The target is the Fe2+/Zn2+ uptake regulation protein from Lachnospiraceae.
Target sequence: MCSNEVVIEKLRSHGLRITNQRRILIDIILEHDCASCKEIYYLASKKDPSIGIATVYRMMRTLEEYGIITRNSMYQVEL
Starting nanobody: QVQLVESGGGSVQAGGSLRLSCAASGSTSSIKNMGWFRQAPGKEREGVAALNRRRGSTYYADSVKGRFTVSLDNAKNTVYLQMNSLKPEDTALYYCAAIRIWIAPIFDPAIVDYWGQGTQVTVSA

Folding the sequences together gives this model.
């Protein structure tokens, strides 16, 4: 089981439903070299145009709350 | 495919120092985090130190904070562990670890994508 799948299973075990949009976002956040939420949004919206910038910010907060990412280690988040 | 090769293990008296190295080769651009785990006899493998390759942020287990320093030479794809003020309880097989995703250091062995074969560190009283 690769590391991104391990993260998906950890999130499921905490009660997060892994929708297609959430999977797209999690994969981009974990695997791509994005410097900001705007870059994450750009890549995500190419895969699913219904993904909005607010969805990206909510996913980032969710991953932070679960300890999957931290702002100091992964991304510089700007609103 | 990534290969990790550790070196620098050995025997030292308590209070001494050692520096471990781990050279990564192969598809190294996929590696996002690198770090060190250790396994003492009769214990489970535990996280020691980790480093994020983008930001250079470092993370340490509470038992080694202030004594161990993890660092990275990106040009050589090599991660180091400087171990100072060594104690007998630091005796363990030390493993280099690489993770292909951007993640906070949760120190769960299951998240590790690539392991080295380990280097022995023995600290005598």
């Amino acid at each position: 089981m690769c590391s991104n799948e391990v993260v998906i299973e950890k999130l499921r075990s905490h009660g997060l439903r892994i929708t297609n949009q959430r999977r797209i976002l999690i994969d981009i956040i974990l695997e791509h070299d994005c410097a900001s939420c705007k870059e994450i949004y750009y890549l995500a919206s190419k895969k699913d145009p219904s993904i909005g910038i607010a969805t990206v910010y909510r996913m980032m907060r969710t991953l932070e709350e679960y300890g999957i990412i931290t702002r100091n280690s992964m991304y510089q988040v700007e609103l | 495919q990534v290969q990790l090769v550790e070196s620098g293990g050995g025997s030292v008296q308590a209070g001494g120092s050692l520096r471990l190295s781990c050279a990564a080769s192969g598809s190294t651009s996929s590696i996002k985090n690198m770090g060190w785990f250790r396994q003492a006899p009769g214990k489970e493998r535990e996280g020691v130190a980790a480093l994020n390759r983008r930001r250079g942020s470092t993370y340490y287990a509470d038992s080694v904070k202030g004594r161990f320093t993890v660092s990275l030479d990106n040009a050589k794809n090599t991660v180091y562990l400087q171990m100072n003020s060594l104690k007998p309880e630091d005796t363990a097989l030390y493993y280099c670890a690489a993770i292909r995703i951007w993640i906070a250091p949760i120190f769960d062995p299951a998240i590790v994508d690539y392991w080295g074969q380990g280097t022995q560190v023995t600290v005598s009283a």
Every structure and every verdict here comes from a structure prediction model's judgement of the interface; nothing has been measured in a lab.

Problem: Trial 1 makes two substitutions in the starting design, N52H in CDR2 and R100N in CDR3. Does the pair help?

Solution: The variant scores far below the starting design, which stays the best design so far. There, N52 hydrogen-bonds to the backbone of the target's S73, while R100 hydrogen-bonds to N4 and forms a salt bridge with E31. The model finds no reliable placement for the variant. Asparagine has no charge to offer E31, which may be part of the problem.

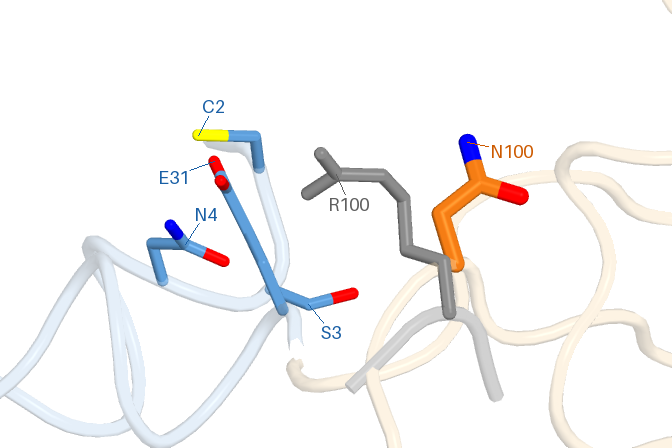
R100N beside the target's S3, N4 and E31, with the old side chain gray, the new one orange and the target blue. Each close-up shows one of several predicted models, with close polar atoms joined by dashes; only those that persist from model to model count as bonds in the text.

Problem: Trial 2 combines R100N with A110R, also in CDR3. How does it fare with this different partner?

Solution: It is expected to be a much weaker binder, and the starting design remains the best. A110 makes only slight contact with the target's V6, whereas R100 holds N4 and E31. Again the variant's pose is uncertain. R100N is common to both trials, so the lost charge is a reasonable suspect, though neither trial isolates it.

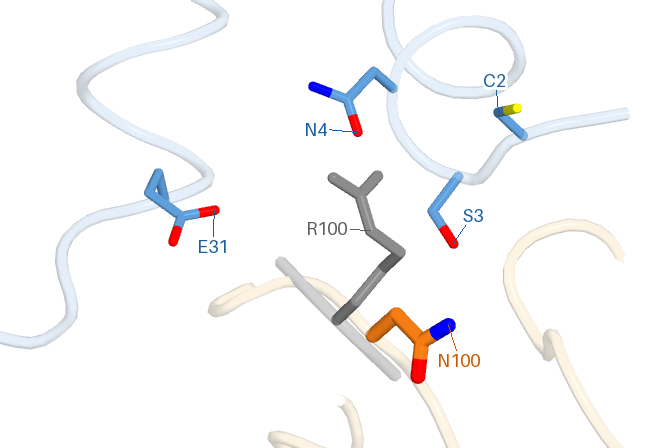
R100N, as made in trial 2, near the target's S3, N4 and E31.

Problem: Trial 3 pairs R54T in CDR2 with W102H in CDR3. Can smaller side chains serve at both places?

Solution: Predicted affinity is lower, and neither substitution is kept. R54 forms a salt bridge with the target's D33 and hydrogen-bonds to the backbone of C34. W102 packs against L30 and M74, pairs backbone to backbone with L30, and hydrogen-bonds to D33 and to the backbone of H32. The variant has no dependable pose. Threonine cannot keep the salt bridge, a likely cost.

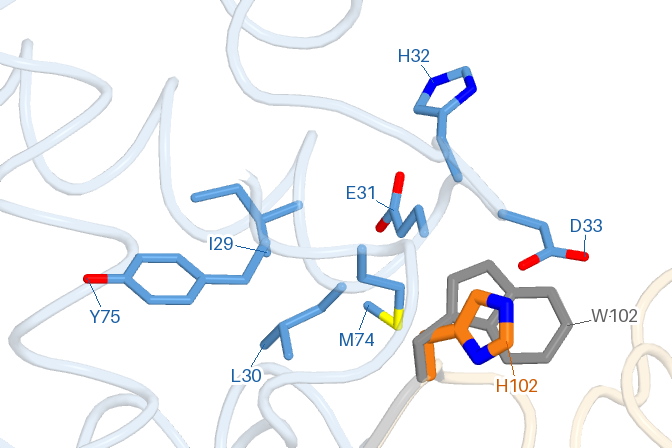
W102H among the target's L30, H32, D33 and M74.

Problem: Trial 4 tries W102N and P105R, both in CDR3. What happens when the tryptophan gives way to a small polar residue?

Solution: The pair outperforms the starting design in silico, so both substitutions carry forward. N102 keeps the backbone pairing and packing with the target's L30, gives up M74, H32 and D33, and gains hydrogen bonds to Q76 and the backbone of Y75. R105 only grazes E78 and L79. The pose shifts, and K32 in CDR1 now forms a salt bridge with D33. Asparagine's polarity may suit these partners, but the two effects are not separated.

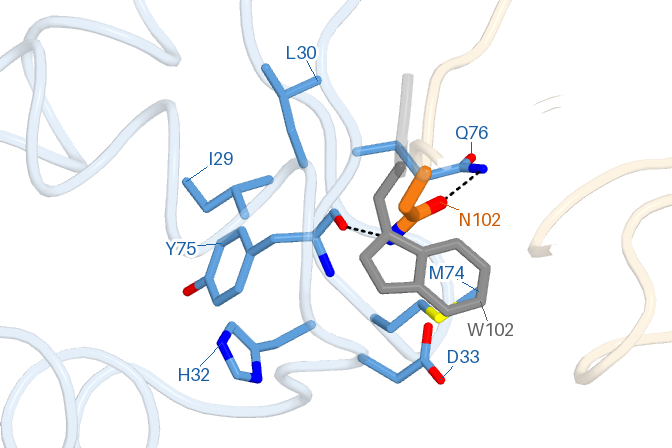
W102N near the target's L30, H32, D33, Y75 and Q76.

Problem: Trial 5 adds R100L and I103L, both in CDR3, to the best design so far. Is more leucine useful here?

Solution: The change is predicted to be very harmful and is dropped. In the new pose R100 hydrogen-bonds to the target's S3, and I103 packs against V77 and L79. No trustworthy pose emerges for the variant. Leucine's side chain cannot hydrogen-bond to S3, which probably hurts; the share due to I103L is unknown.

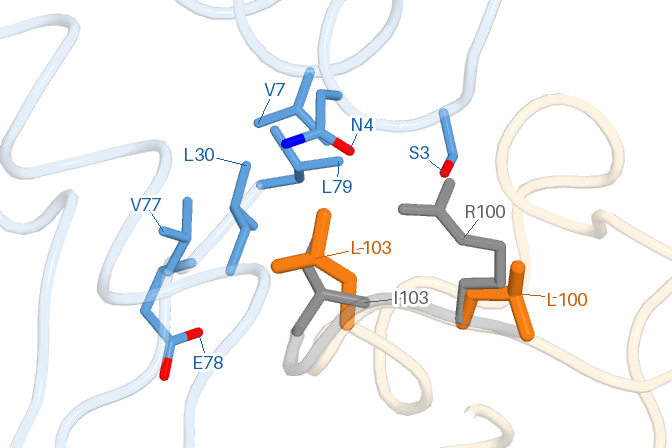
I103L and R100L, laid onto the earlier design's pose, near the target's S3, N4, V77 and L79.

Problem: Trial 6 substitutes I111W and D113P near the end of CDR3. Can this stretch take a larger ring and a proline?

Solution: It underperforms badly in silico, leaving the best design so far unchanged. I111 packs against the target's V6, and D113 hydrogen-bonds to S3. The model cannot place the variant with confidence. Proline has no side-chain group to replace the aspartate's hydrogen bond, a plausible cause, but tryptophan's bulk could matter too.

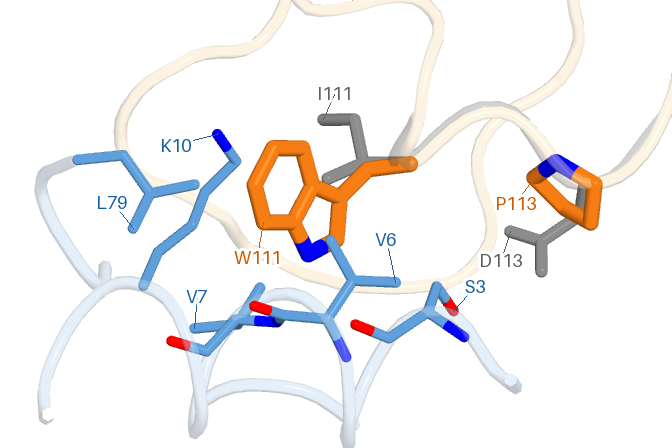
I111W and D113P, laid onto the earlier design's pose, near the target's S3, V6 and K10.

Problem: Trial 7 makes three CDR3 substitutions together: I101F, D108N and D113S. Do they improve the loop?

Solution: The triple variant scores far below the best design so far and is set aside. I101 packs against the target's S3 and L30, D108 forms a salt bridge with K10, and D113 hydrogen-bonds to S3. The variant's pose is unresolved. Asparagine lacks the charge to hold K10, which may contribute, but three simultaneous changes leave the blame open.

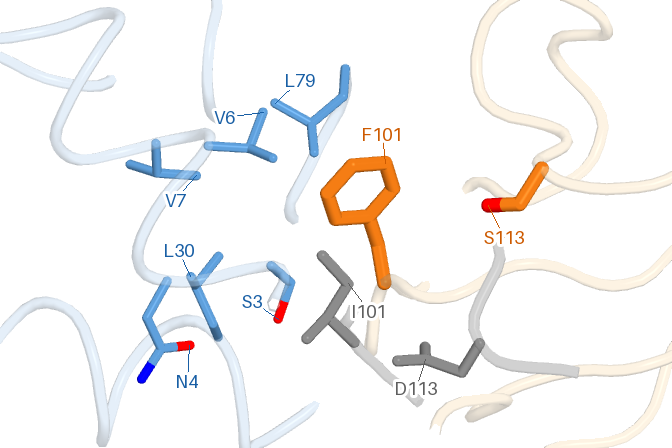
I101F and D113S around the target's S3, N4, V6 and L30.

Problem: Trial 8 joins R54Y in CDR2 with D113E in CDR3. One swaps charge for an aromatic ring, the other only lengthens an acid. What follows?

Solution: The result is expected to be a far weaker binder, and neither change is kept. R54 packs against the target's D33, bridges its charge and hydrogen-bonds to its backbone; D113 hydrogen-bonds to S3. The variant yields no settled pose. Tyrosine cannot replace the salt bridge, a probable loss, though the longer acid may also be at fault.

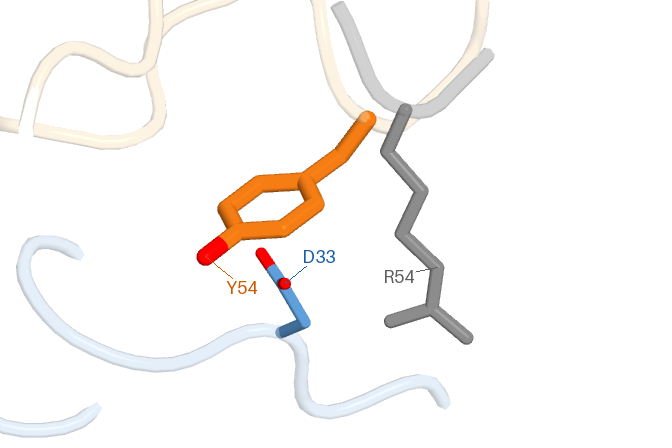
R54Y facing the target's D33.

Problem: Trial 9 places R105F and A110R in CDR3. Does an aromatic ring do more at position 105 than an arginine?

Solution: This variant scores above the best design so far and replaces it. Where R105 only skimmed the target's E78 and L79, F105 packs against K10 and I68. R110 still just brushes V6. R55 gains a hydrogen bond to the backbone of M74, while the D108 salt bridge with K10 disappears. A nonpolar ring probably suits I68 better than a charged chain does, though A110R's share is unknown.

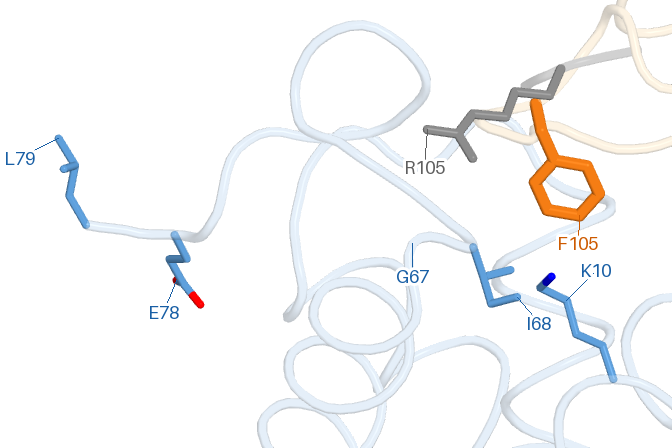
R105F near the target's K10, G67 and I68.

Problem: Trial 10 changes two CDR2 residues, N52W and R54S. Is a large ring worth the loss of a charge beside it?

Solution: In silico the variant is level with the best design so far, which is retained. W52 packs against the target's S73 and M74, where N52 made only a light touch on S73. S54 still packs against D33 and gains a hydrogen bond to it. R54 was no longer forming its salt bridge in this pose, so serine may have had little to lose.

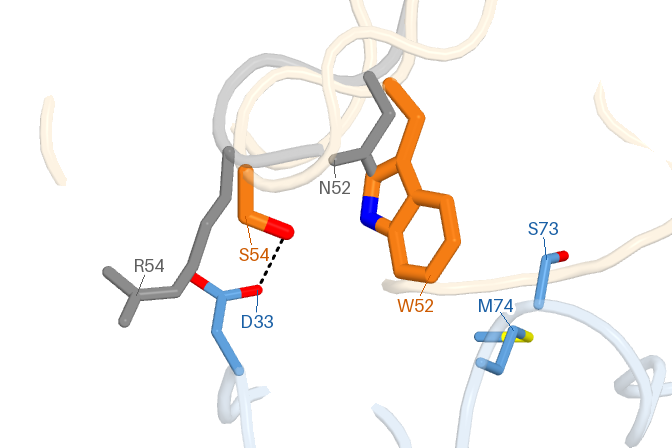
N52W and R54S near the target's D33, S73 and M74.

Problem: Trial 11 pairs A104I with D113Q in CDR3. Can the loop absorb both?

Solution: The pair is predicted to be strongly harmful and goes no further. A104 pairs backbone to backbone with the target's I68 and packs against I69; D113 hydrogen-bonds to S3 and its backbone. Both new residues lose lasting contact as the pose shifts. Glutamine lacks aspartate's charge and is longer, which may loosen the grip on S3, but the trial cannot divide the blame.

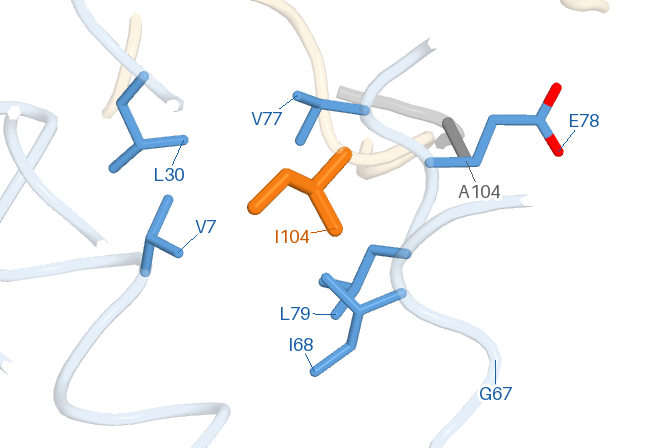
A104I near the target's L30, G67, I68 and V77.

Problem: Trial 12 substitutes K32Y in CDR1 and N102F in CDR3. How do two aromatic residues do here?

Solution: Predicted affinity is much lower, so the best design so far stands. K32 lies against the target's acidic E31 and D33, while N102 hydrogen-bonds to D33 and to the backbone of H32. The variant cannot be placed reliably. Tyrosine gives up the positive charge facing two acids, and that probably counts against it.

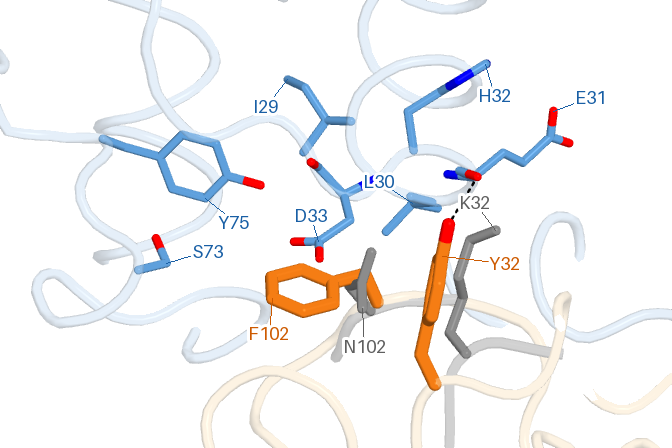
N102F and K32Y near the target's L30, E31, H32 and D33.

Problem: Trial 13 combines R55M and Y59L in CDR2 with I103H in CDR3. Do they make a better surface?

Solution: No: the variant falls far below the best design so far. M55 packs against the target's N72, S73 and M74, and H103 packs against V7 and I68 and hydrogen-bonds to I68's backbone. L59, however, loses the hydrogen bond that Y59 made to N72's backbone, something leucine's side chain cannot offer. The shifted pose also costs R100 its bond to N4. Any of these could matter.

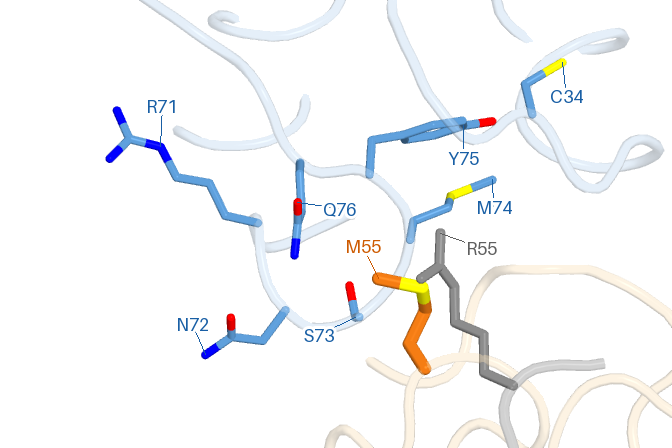
R55M near the target's N72, S73 and M74.

Problem: Trial 14 brings N52H in CDR2 together with F105R and F107D in CDR3. What is the net effect?

Solution: The combination is predicted to be harmless but no improvement, and it is not adopted. H52 lightly touches the target's D33, R105 merely skims G67 and I68 where F105 packed against K10 and I68, and D107, like F107, touches nothing steadily. N102 gains packing on L30, while D113 loses its bond to S3's backbone. Gains and losses may simply cancel.

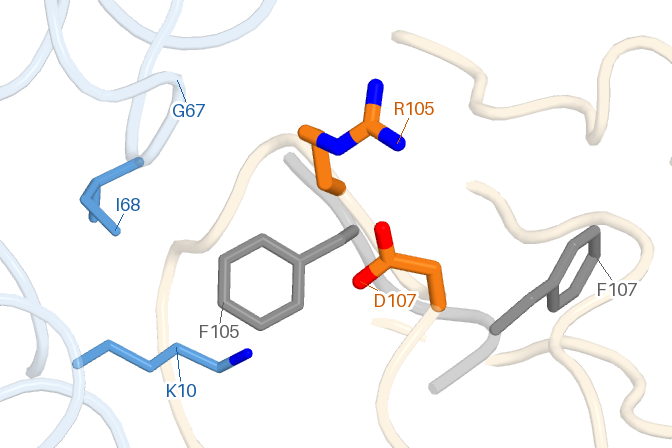
F105R and F107D near the target's K10, G67 and I68.

Problem: Trial 15 makes R55V in CDR2 and A104I in CDR3. Can two nonpolar residues match what they replace?

Solution: They can, but no more: the score is about equal, and the best design so far is kept. V55 still packs against the target's M74 without R55's hydrogen bond to its backbone. I104 exchanges backbone pairing with I68 for pairing with V77, and packs against T70, Q76 and E78. Valine's nonpolar side chain plausibly suits M74, offsetting the lost bond.

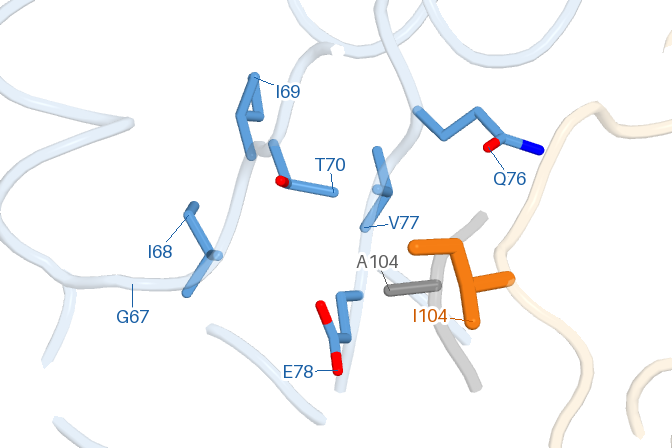
A104I near the target's I68, T70, Q76 and V77.

Problem: Trial 16 substitutes I101F and N102R, neighbors in CDR3. Do a bigger ring and a new charge strengthen the loop?

Solution: The pair is expected to bind far more weakly and is rejected. Yet F101 packs against the target's S3, N4, L30 and E31, and R102 keeps the backbone pairing with L30 and forms a salt bridge with D33. K32 loses its contacts with E31 and D33, perhaps because two positive charges crowd one site. The contacts do not fully explain so large a drop.

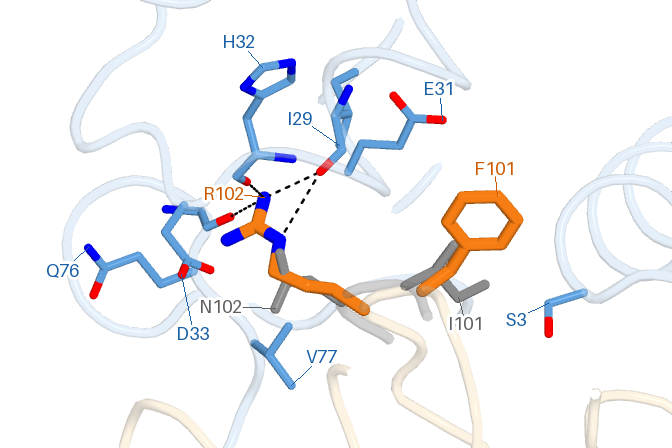
N102R and I101F near the target's S3, E31, H32 and D33.

Problem: Trial 17 revisits R55V and A104I, now with N52H added. Does the histidine alter the balance?

Solution: The trio outperforms the best design so far in silico, and all three substitutions carry forward. H52 packs against the target's M74, as does V55, while I104 again pairs with V77's backbone. R100 loses its salt bridge with E31. Trial 15 had the other two changes without a gain, so N52H seems to tip the balance in this setting, perhaps by covering M74 with its ring.

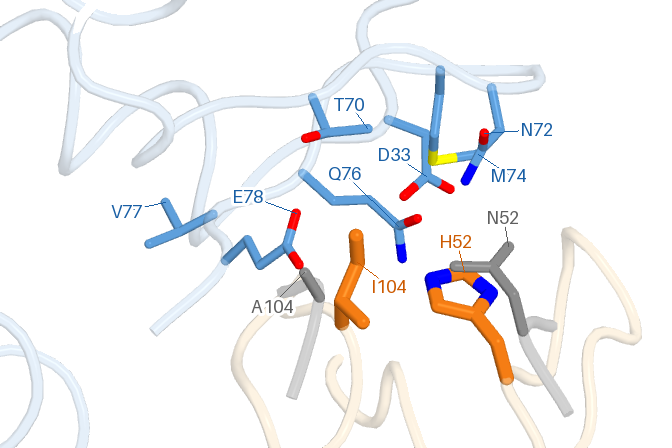
A104I and N52H near the target's M74, Q76, V77 and E78.

Problem: Trial 18 tests R100N again, this time with F107D, also in CDR3. Is position 100 as demanding as before?

Solution: The variant is predicted to be helpful, and both substitutions join the best design so far. N100 gives up a hydrogen bond to the target's N4 and just touches L30, but R100's bridge to E31 was already gone. D107 forms a salt bridge with K10, a natural match of opposite charges that may pay for the loss. R54 also gains a hydrogen bond to M74's backbone.

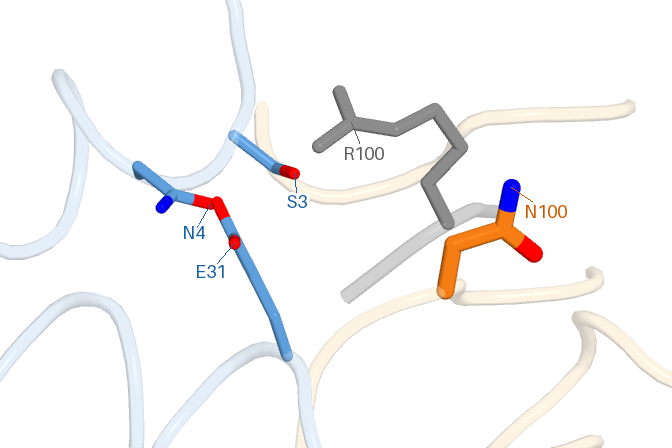
R100N near the target's S3, N4 and E31.

Problem: Trial 19 makes R54G and V55I in CDR2 and I103L in CDR3. Are these modest-looking changes tolerated?

Solution: The variant scores far below the best design so far, which remains in place. R54 packs against the target's D33 and hydrogen-bonds to the backbones of C34 and M74; V55 packs against S73 and M74; I103 makes light contact with V7, L30 and I68. No firm pose is found. Glycine has no side chain to do arginine's work, the likeliest cost, though the others are not cleared.

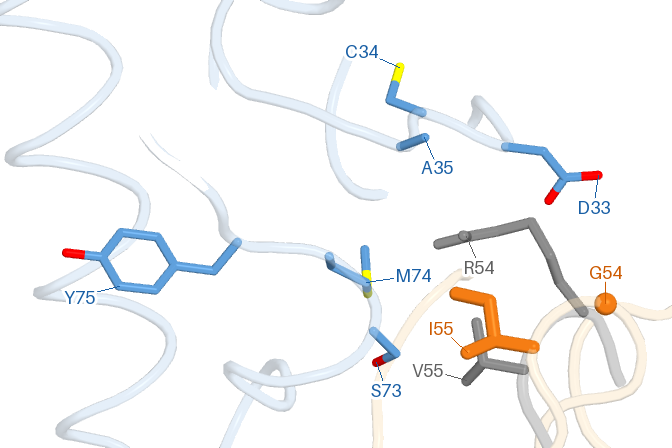
V55I and R54G near the target's D33, C34, S73 and M74.

The overall best is the design from trial 18, expected to be a far stronger binder than the starting nanobody.
Final sequence: QVQLVESGGGSVQAGGSLRLSCAASGSTSSIKNMGWFRQAPGKEREGVAALHRRVGSTYYADSVKGRFTVSLDNAKNTVYLQMNSLKPEDTALYYCAAININIIFIDDPRIVDYWGQGTQVTVSA

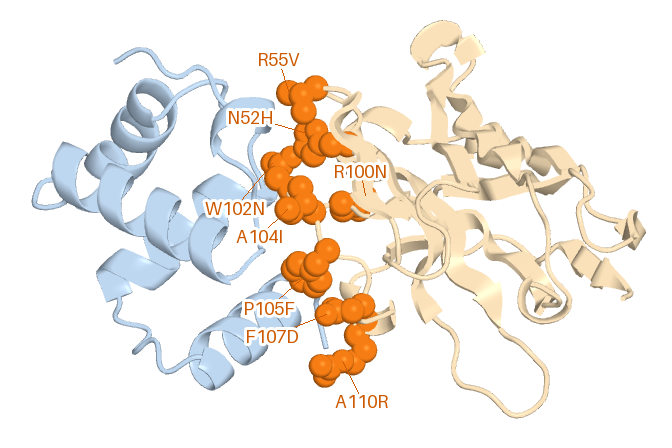
The whole final complex, with the target pale blue, the binder pale orange and the side chains that differ from the start shown as orange spheres.

What does this target want from a binder? The predictions favor positive charge facing D33, from K32 and R54, with R54 also reaching the backbones of C34 and M74. Serine at 54 was tolerated once. Small or nonpolar contacts suit M74, where H52 and V55 pack. In CDR3, N102 pairs with L30, and phenylalanine, arginine and histidine at 102 all appeared in losing combinations. I101 packs against S3 and L30, I104 pairs with I68's backbone, and F105 covers V7, K10 and I68. D107 answers the positive K10, and R110 the negative E9.

The predictions advise against disturbing D113: proline, serine, glutamate and glutamine there all came with large losses, though never alone, and D113 makes no listed contact in the final pose. Changes at I103 also always accompanied losses. R100N shows that context matters: it sat in two failures, then in a success once the E31 salt bridge had gone.